Student: Let me start with the target, a helix-turn-helix transcriptional regulator from Bdellovibrionota. Its sequence, which may be one domain of the protein, is: MSKIKLQDILKVELKVRKLTLNSLAKECSIPPSVLHGWLHGTLPSAKNLHHVKTLSEHLEISIDKLLFGGRASEQQKLILFQSTFTDGKAQYKVTVEKIN
The starting binder is an antibody Fv, heavy chain (HC) and light chain (LC): VH: QVQLKQSGPGLVQPSQSLSITCTVSGFPVSKAYYHWVRQSPGKGLEWLGVIDRKGDTKYNTPFTSRLSINKDNSKSQVFFKMNSLQSNDTAIYYCARTVLSNDNYFAYWGQGTLVTVSA VL: DILLTQSPVILSVSPGERVSFSCRASQSIDQRLHWYQQRTNGSPRLLIKYASISMDGIPSRFSGSGSGTDFTLSINSVESEDIADYYCQQAESLPLTFGAGTKLELK

Predicted starting complex, target first:
């Protein structure tokens, strides 16, 4: 099950840009109440989902990164083992992942 | 998909003017900020100025007396003009776009226009 | 103006090695530092915005870190297509300024 990261990502994007929520809402033409809800953990609904696309375009972040932090399938994978070693000529990385 | 296409390369005589047109597609010109950056062997990458959504400009201090940036929203074009060119103005000139206020990072660049100022 | 000092000037490495690019600002710029790749005859390509946020389509081997004055771009396993010049750019104040670049070359 994918974890929604919109709240966390929106917080980071506002912080790094030094933008207020109201300023971002105005620049994107998104109702401030929608962004306020998302910033405080409300999930997108069918009625406001199109604003996710608008936000994605203005922040220049893919919808996948905006909602899920990127590569949604990789957020679900579980790494059971990872190690790096060398045979003296090359460096090797072994990763064992749970597929299902 | 946003694209910025610049007018072709130029040969400019000393003391003459340079004009470059940046034609924008895939995003309304009126909703973004457009910057000009040049790249030369002597000074590397150098920010020249910006035009905001309202058409107001800010220029890097050495260029304020000779640089003019304008735009035409209906033609989706941004115009760069620089007067009184000298040999050290030889560079590749780029237009670049930002979307939000204070973004000042450039995800979209024009292809560049090589400008050579003859000796 | 905020000066950005990039080091080293040239990085020569073998494929598969980890490399790090350094950028140091003359004053604090918080996280307002961006990294670009420029291949021969190409326009700059934005890799990392705000010190650590990767742009869409950038390979996961690229990462950025830092805040304040010291910043690092890393490639955890260099590939041949990574041959390019790498530039940092500050966005804290106008005029926007760039570092002088680091050239990455493969042995």
């Amino acid at each position: 099950m994918s974890k929604i990261k919109l709240q966390d990502i929106l917080k980071v994007e506002l912080k790094v840009r030094k933008l207020t929520l109201n300023s971002l809402a105005k620049e994107c033409s998104i109702p401030p109440s929608v962004l306020h809800g998302w910033l405080h953990g409300t999930l997108p609904s069918a009625k406001n989902l199109h604003h996710v696309k608008t936000l994605s375009e203005h922040l220049e972040i893919s919808i996948d990164k905006l909602l899920f932090g990127g590569r949604a399938s990789e957020q679900q994978k579980l790494i059971l083992f990872q190690s790096t070693f060398t045979d003296g000529k090359a460096q090797y990385k072994v990763t064992v992942e749970k597929i299902n | 998909q946003v694209q910025l296409k610049q007018s072709g390369p130029g040969l400019v005589q000393p003391s003459q003017s340079l004009s470059i047109t940046c034609t924008v597609s895939g995003f309304p010109v009126s909703k973004a900020y457009y910057h000009w950056v040049r790249q030369s062997p002597g000074k590397g990458l150098e920010w020249l100025g910006v035009i905001d959504r309202k058409g107001d400009t800010k220029y890097n201090t050495p260029f304020t007396s000779r640089l003019s940036i304008n735009k035409d929203n209906s033609k989706s074009q941004v115009f760069f003009k620089m007067n009184s060119l000298q040999s050290n103005d030889t560079a590749i000139y780029y237009c670049a776009r930002t979307v939000l206020s204070n973004d000042n990072y450039f995800a979209y660049w024009g292809q560049g226009t090589l400008v050579t100022v003859s000796a | 103006d905020i000066l950005l000092t990039q080091s080293p000037v040239i990085l020569s490495v073998s494929p598969g090695e980890r490399v790090s690019f350094s950028c140091r600002a003359s004053q604090s710029i918080d996280q307002r530092l961006h990294w670009y790749q420029q291949r021969t005859n190409g326009s700059p390509r934005l890799l990392i915005k705000y010190a650590s946020i990767s742009m869409d389509g950038i390979p996961s081997r690229f990462s950025g870190s830092g805040s304040g004055t010291d910043f690092t771009l890393s490639i955890n396993s260099v590939e041949s297509e990574d041959i390019a010049d790498y530039y940092c750019q500050q966005a804290e104040s106008l005029p926007l300024t760039f570092g002088a670049g680091t050239k990455l070359e493969l042995k």
How does it sit?

Tutor: Residues are counted straight along each chain, not by an antibody scheme. The verdicts I give, like the structures, are a prediction model's reading of the interface, computed and never measured in a lab. In the model, both chains contact target helices and the loops beside them.

CDR-H3 lies across the middle. HC L100 fills a patch made by target R17, L24, E27 and H58, while HC V99 touches target H58 and E60. HC Y105 hydrogen-bonds to target R17 and E60 and to the backbone of L59, and HC D103 pairs with R17 but sits near the like-charged E60. HC R53 and R97 form salt bridges with target E27 and E60.

On the light chain, D30 and E92 pair with target K18, K49 pairs with E13, and Y50 rests against V16 and R17. LC R32 bonds to the backbone of R17 but lies close to K18, another positive charge. LC D56 bonds to S62, and the backbones of LC S54 and M55 bond to K65.

Student: Take HC D103→Q + LC Y50→V, one substitution in CDR-H3 and one in CDR-L2. Verdict on this variant?

Tutor: Detrimental, by prediction, so the starting design stays the incumbent. D103 had its salt bridge with target R17, and Y50 its contact with V16 and R17. The model settles on no reliable placement for the variant, so its new contacts can't be read. Glutamine has no charge to pair with R17, and valine is much smaller than tyrosine; either loss may matter, and the pair doesn't separate them.

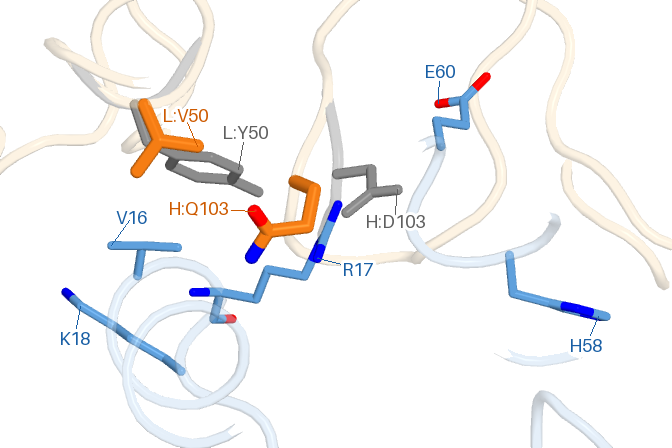
Close-up of HC D103→Q and LC Y50→V laid onto the earlier design's pose, with old side chains gray, new ones orange, and target V16, R17, K18, H58 and E60 blue. Only one of the repeated predictions is pictured each time, with dashes for its possible hydrogen bonds; the description keeps to bonds found in a majority of the models.

Student: Next is HC V99→M + LC S54→N, in CDR-H3 and CDR-L2. Is this variant a stronger binder?

Tutor: Yes, stronger in the prediction, and it becomes the incumbent. M99 covers the same target H58 and E60 as valine did, and position 54 still bonds to K65 through its own backbone. Elsewhere, HC F27 now rests on target E57 and LC I53 on V16, though LC E92 loses its salt bridge with K18. Methionine's longer side chain may fill the H58 area better, but the two substitutions came together, so the credit is shared.

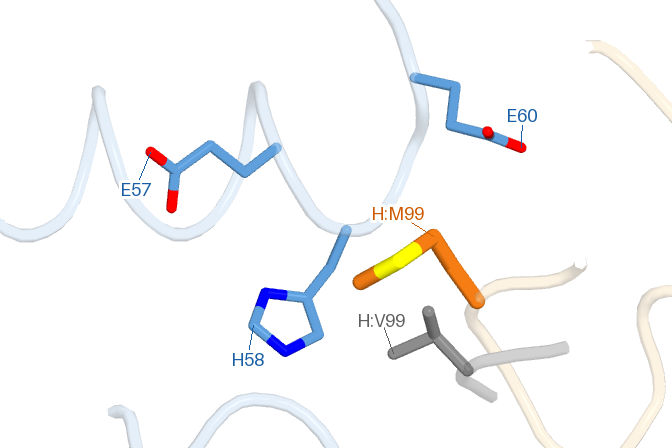
Close-up of HC V99→M with target E57, H58 and E60.

Student: Sorry for my English, but I want to ask: after LC Y50→M + D56→N, both in CDR-L2, is the binding to the target going down?

Tutor: Yes, the predicted binding goes down, and by a lot. The incumbent stays. In it, Y50 covers target V16 and R17, while D56 bonds to the side chain and backbone of S62 and forms a salt bridge with K65. This variant has no dependable predicted pose to compare. Asparagine can't keep the charge pairing with K65, and methionine gives up the aromatic ring; which one costs more is unknown.

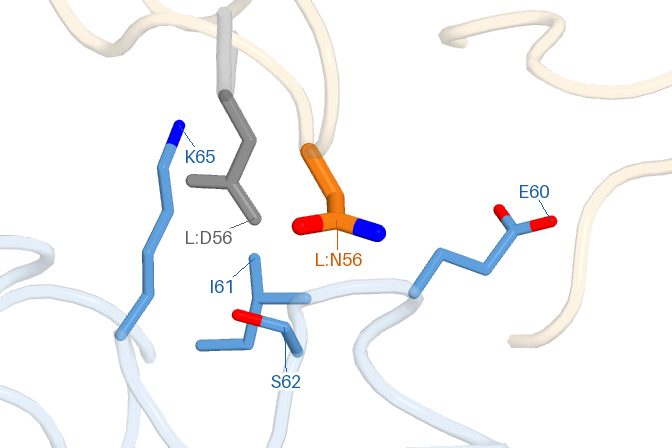
Close-up of LC D56→N with target E60, I61, S62 and K65.

Student: Now HC Y105→F + LC D30→S, in CDR-H3 and CDR-L1. Does the variant bind the target more tightly than the incumbent does?

Tutor: No, just about as tightly, according to the model, so it isn't carried forward. F105 loses the tyrosine's hydrogen bonds to target R17, E60 and the L59 backbone, yet its ring still lies against R17 and E60. S30 swaps a salt bridge with K18 for a hydrogen bond. The retained contacts may be enough to offset the losses.

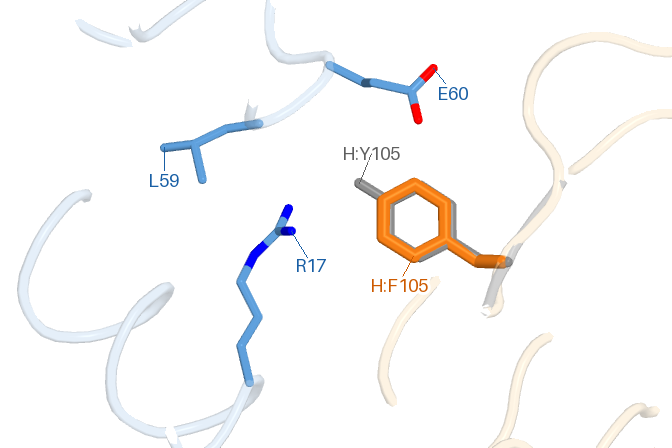
Close-up of HC Y105→F with target R17, L59 and E60.

Student: Back to two positions we've met: HC M99→F + LC N54→L. Is this variant predicted to bind the target more strongly?

Tutor: No, it appears to bind far more weakly, and the incumbent keeps its place. F99 still touches target H58 but loses E60, and HC F27 comes away from E57. L54 keeps its backbone bond to K65. LC E92 regains its salt bridge with K18, but LC D30 loses its own. Phenylalanine is bulkier and stiffer than methionine, so it may fit this spot poorly, though leucine 54 can't be cleared of blame.

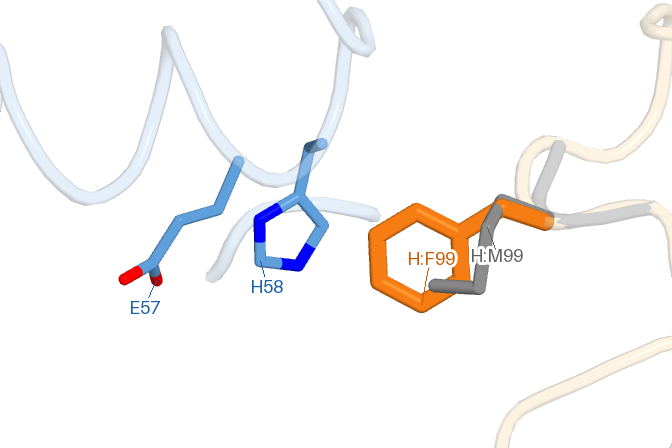
Close-up of HC M99→F with target E57 and H58.

Student: Here is a single substitution, HC Y108→W, near the end of CDR-H3. Verdict?

Tutor: Neutral, as predicted, and the incumbent stays. Tyrosine 108 has only slight contact with target E60, and tryptophan has no more. Swapping one aromatic for another at the rim probably changes little.

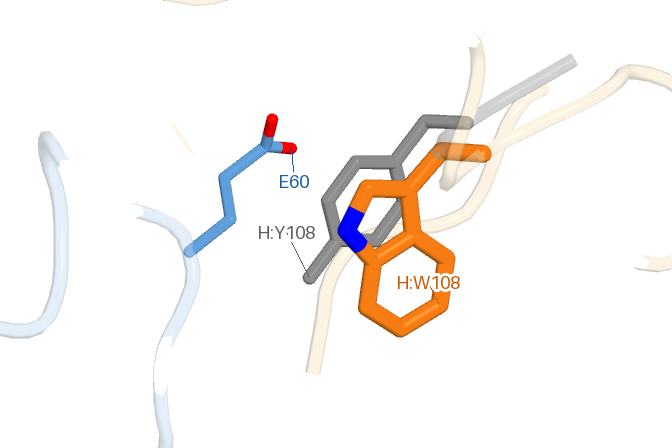
Close-up of HC Y108→W with target E60.

Student: What about LC Y50→K + D56→E, again in CDR-L2? Is the variant a stronger binder?

Tutor: No, it's predicted to be a much weaker binder, and it is dropped. Y50 had been resting on target V16 and R17, and D56 had been holding S62 and K65. The model finds no trustworthy arrangement for the replacements. Lysine would bring a positive charge towards R17, a likely problem, whereas glutamate keeps the acid's charge. That is a suspicion about K50, not proof.

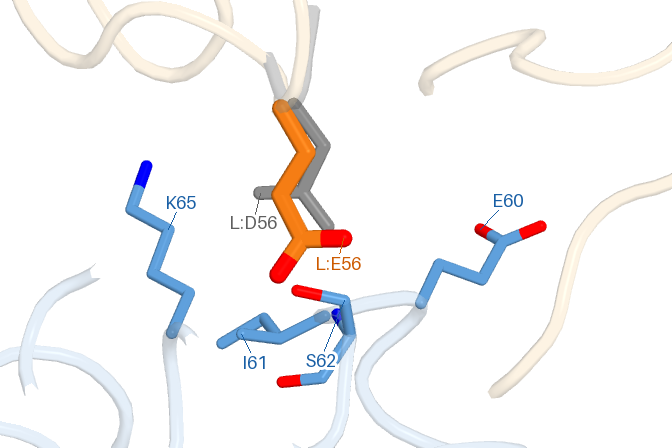
Close-up of LC D56→E laid onto the earlier design's pose, with target E60, I61, S62 and K65.

Student: I may be phrasing this badly, but after HC M99→A + Y105→D, both in CDR-H3, does the binding go down?

Tutor: Yes, the computed binding drops sharply, so the incumbent stands. M99 was covering target H58 and E60, and Y105 was touching R17 and bonding to R17, E60 and L59. Again the predicted placement is too uncertain to read. Alanine leaves little side chain to cover anything, and aspartate removes the ring while adding a negative charge near E60. Either could hurt.

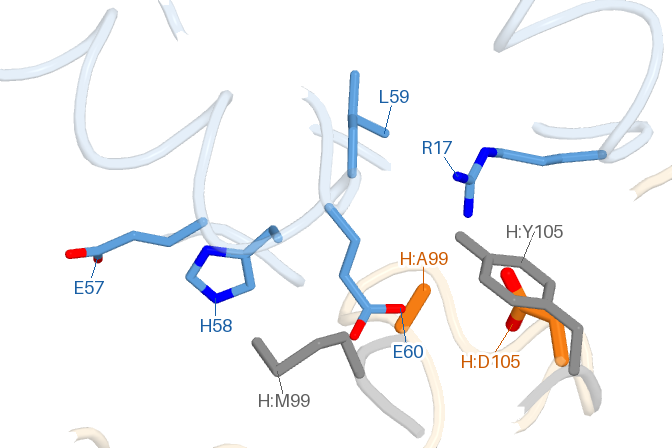
Close-up of HC Y105→D and M99→A laid onto the earlier design's pose, with target R17, E57, H58, L59 and E60.

Student: Consider HC F27→D alone, in CDR-H1. Does it bind the target more tightly than the incumbent?

Tutor: No, far less tightly in the prediction, and it isn't kept. F27 lies against target E57; D27 holds no lasting contact with the target. The salt bridges from HC R97 to E60 and from LC D56 to K65 disappear too. A likely reason is that an acid is repelled by E57. Here the substitution stands alone, so the loss belongs to it.

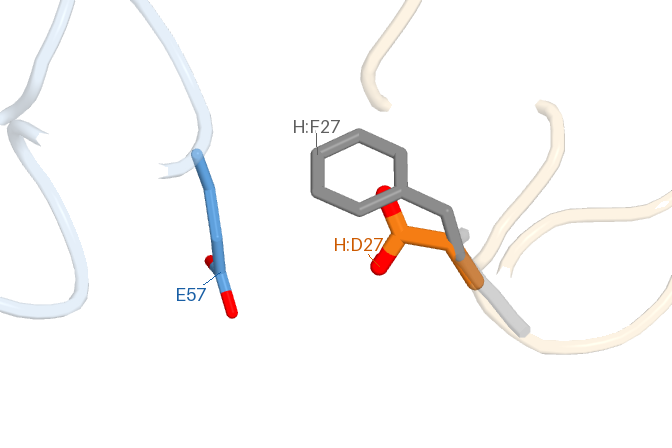
Close-up of HC F27→D with target E57.

Student: Then LC R32→Q + D56→E, in CDR-L1 and CDR-L2. Is the variant predicted to bind the target more strongly?

Tutor: Yes, it appears to bind more strongly, and it is the new incumbent. R32 bonded to the backbone of target R17 but sat near the like-charged K18. Q32 bonds to the backbone of V16 and lies against K18, so removing that repulsion may help. E56 keeps both bonds to S62 and now touches K65, without the earlier salt bridge. LC E92 pairs with K18 again, while LC K49 loses its bond to the L59 backbone. Since E56 is tolerated here, K50 looks the likelier culprit in the earlier Y50→K + D56→E variant.

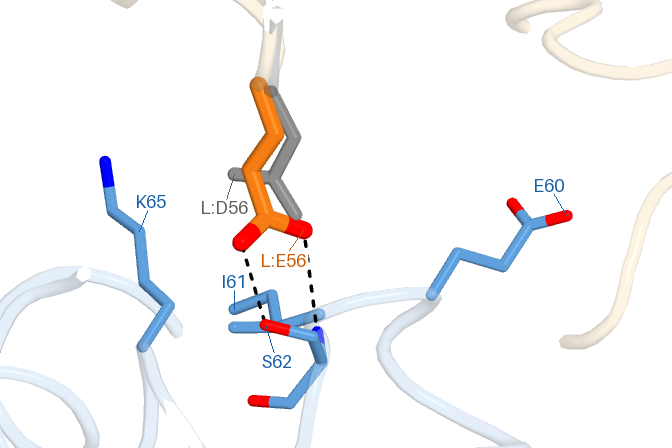
Close-up of LC D56→E with target E60, I61, S62 and K65.

Student: LC Y50→E comes by itself this time. Verdict?

Tutor: Strongly detrimental, by prediction, and the incumbent remains. E50 still touches target V16 but no longer R17, and no salt bridge with R17 appears in its place. HC Y105 also loses its contact with R17 and its bond to the L59 backbone. The opposite charge apparently doesn't make up for the lost aromatic ring.

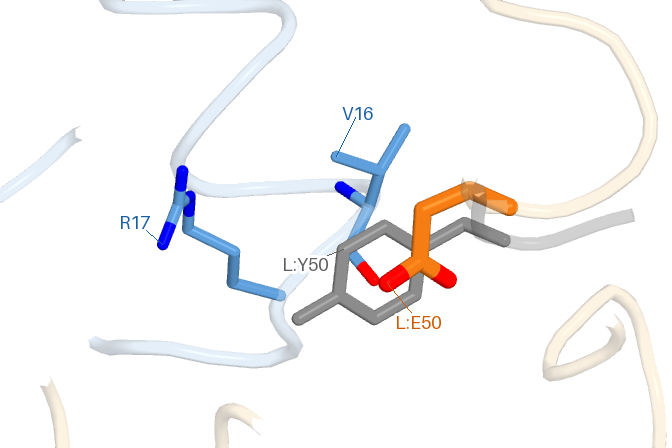
Close-up of LC Y50→E with target V16 and R17.

Student: Is the HC L100→H + LC Y50→N variant, with changes in CDR-H3 and CDR-L2, a stronger binder?

Tutor: No, it's a far weaker binder in the model's view, so nothing carries over. L100 had been filling the patch of target R17, L24, E27 and H58, and Y50 had been covering V16 and R17. The new side chains have no pose worth interpreting. Histidine is more polar than leucine, and asparagine is small and polar where a ring had been; both probably suit these places less well.

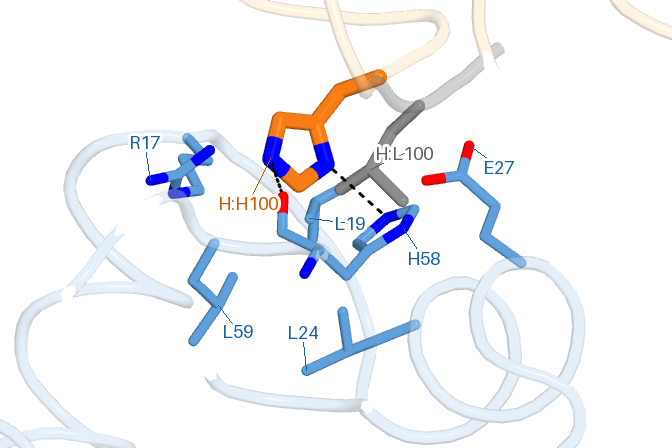
Close-up of HC L100→H with target R17, L19, L24, E27, H58 and L59.

Student: And after HC Y108→D + LC D30→N, in CDR-H3 and CDR-L1, is the binding going down?

Tutor: Yes, the predicted binding goes down a long way, and the incumbent holds. D108 lies near target E60, acid beside acid, and N30 loses the contact and salt bridge that D30 made with K18. HC Y33, R53 and N102 gain hydrogen bonds, but HC F27 leaves E57 and LC E56 loses some of its hold. Both substitutions weaken the local charge match, which may explain the drop without saying which is worse.

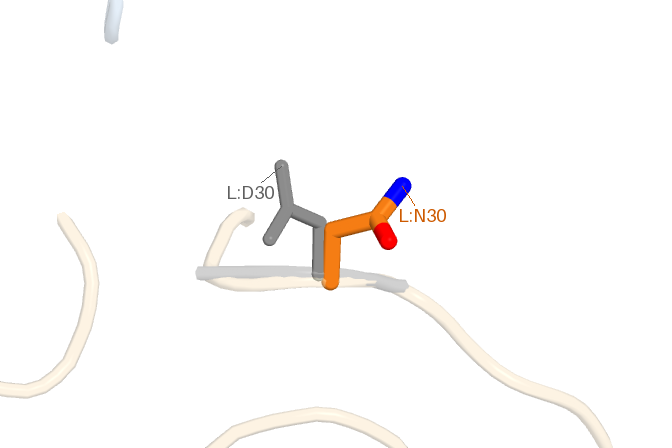
Close-up of LC D30→N, with no target residue near enough to be drawn.

Student: Does HC D103→K, a single substitution in CDR-H3, bind the target more tightly than the incumbent does?

Tutor: Yes, more tightly, the model predicts, and it takes over as the incumbent. That is surprising, because D103 had a salt bridge with target R17 and K103 has no steady contact with the target. HC N102 also loses its bond to the R17 backbone. The listed contacts don't explain the gain, so I'd leave the cause open.

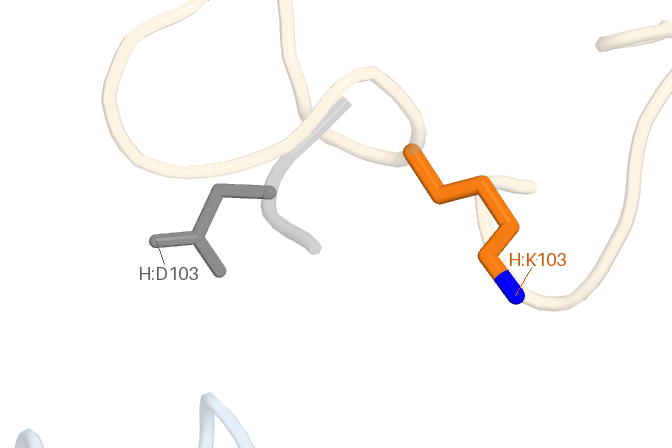
Close-up of HC D103→K, with no target residue near enough to be drawn.

Student: Now HC L100→V + LC Q31→M, in CDR-H3 and CDR-L1. Is this variant predicted to bind more strongly?

Tutor: No, it appears to bind more weakly, so the incumbent is unchanged. V100 only grazes target E27 and H58 and no longer reaches R17 or L24. Q31 had just a slight contact with V16, and M31 has none that lasts. HC R53 loses its salt bridge with E27. Valine is shorter than leucine and probably fills the patch less well, though M31 may contribute.

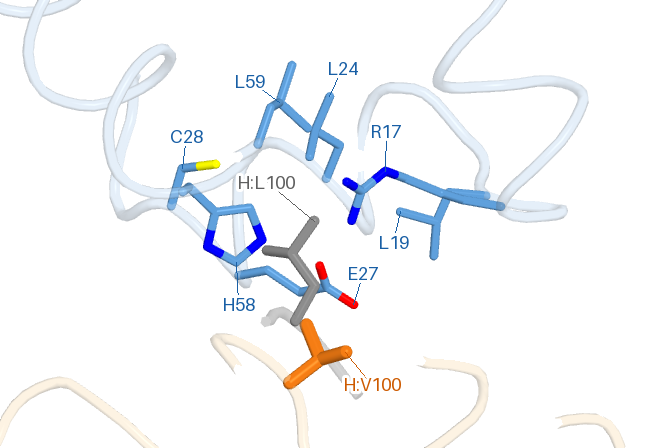
Close-up of HC L100→V with target R17, L19, L24, E27, C28, H58 and L59.

Student: Which design is the overall best, then?

Tutor: The one with HC D103→K. Relative to the start it carries HC V99→M + D103→K and LC R32→Q + S54→N + D56→E, and it is predicted to bind far more strongly.
Its sequence is: VH: QVQLKQSGPGLVQPSQSLSITCTVSGFPVSKAYYHWVRQSPGKGLEWLGVIDRKGDTKYNTPFTSRLSINKDNSKSQVFFKMNSLQSNDTAIYYCARTMLSNKNYFAYWGQGTLVTVSA VL: DILLTQSPVILSVSPGERVSFSCRASQSIDQQLHWYQQRTNGSPRLLIKYASINMEGIPSRFSGSGSGTDFTLSINSVESEDIADYYCQQAESLPLTFGAGTKLELK

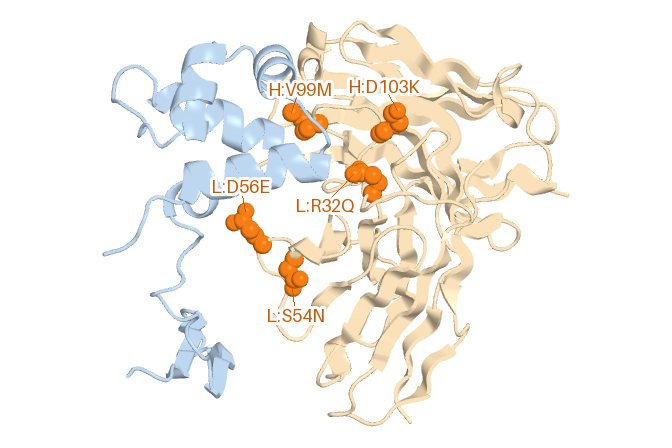
The whole final complex, target pale blue and binder pale orange, with the side chains that differ from the start as orange spheres.

Student: What does this target want from a binder?

Tutor: These are things the predictions favor, not proven rules. Keep LC Y50: all five replacements tried there come out weaker, and glutamate does so on its own. Keep a greasy aromatic at HC 27, beside target E57, and avoid an acid there. At HC 100, leucine suits the patch around R17, L24, E27 and H58; histidine and valine both lose, though each came with a partner.

At HC 99, methionine looks best against H58 and E60, with phenylalanine and alanine appearing only in losing pairs. HC 105 seems to want an aromatic ring, since phenylalanine holds level and aspartate sits in a losing pair. HC 108 tolerates tryptophan, but be wary of an acid near E60.

On the light chain, favor an acid at 56 for S62 and K65, a neutral glutamine at 32, and a partner for K18 at 30, where aspartate works and serine seems tolerable. The salt bridges from HC R53 and R97 and from LC K49 and E92 look worth keeping, though none of those residues was varied. Lysine at HC 103 is favored too, for reasons the contacts don't reveal.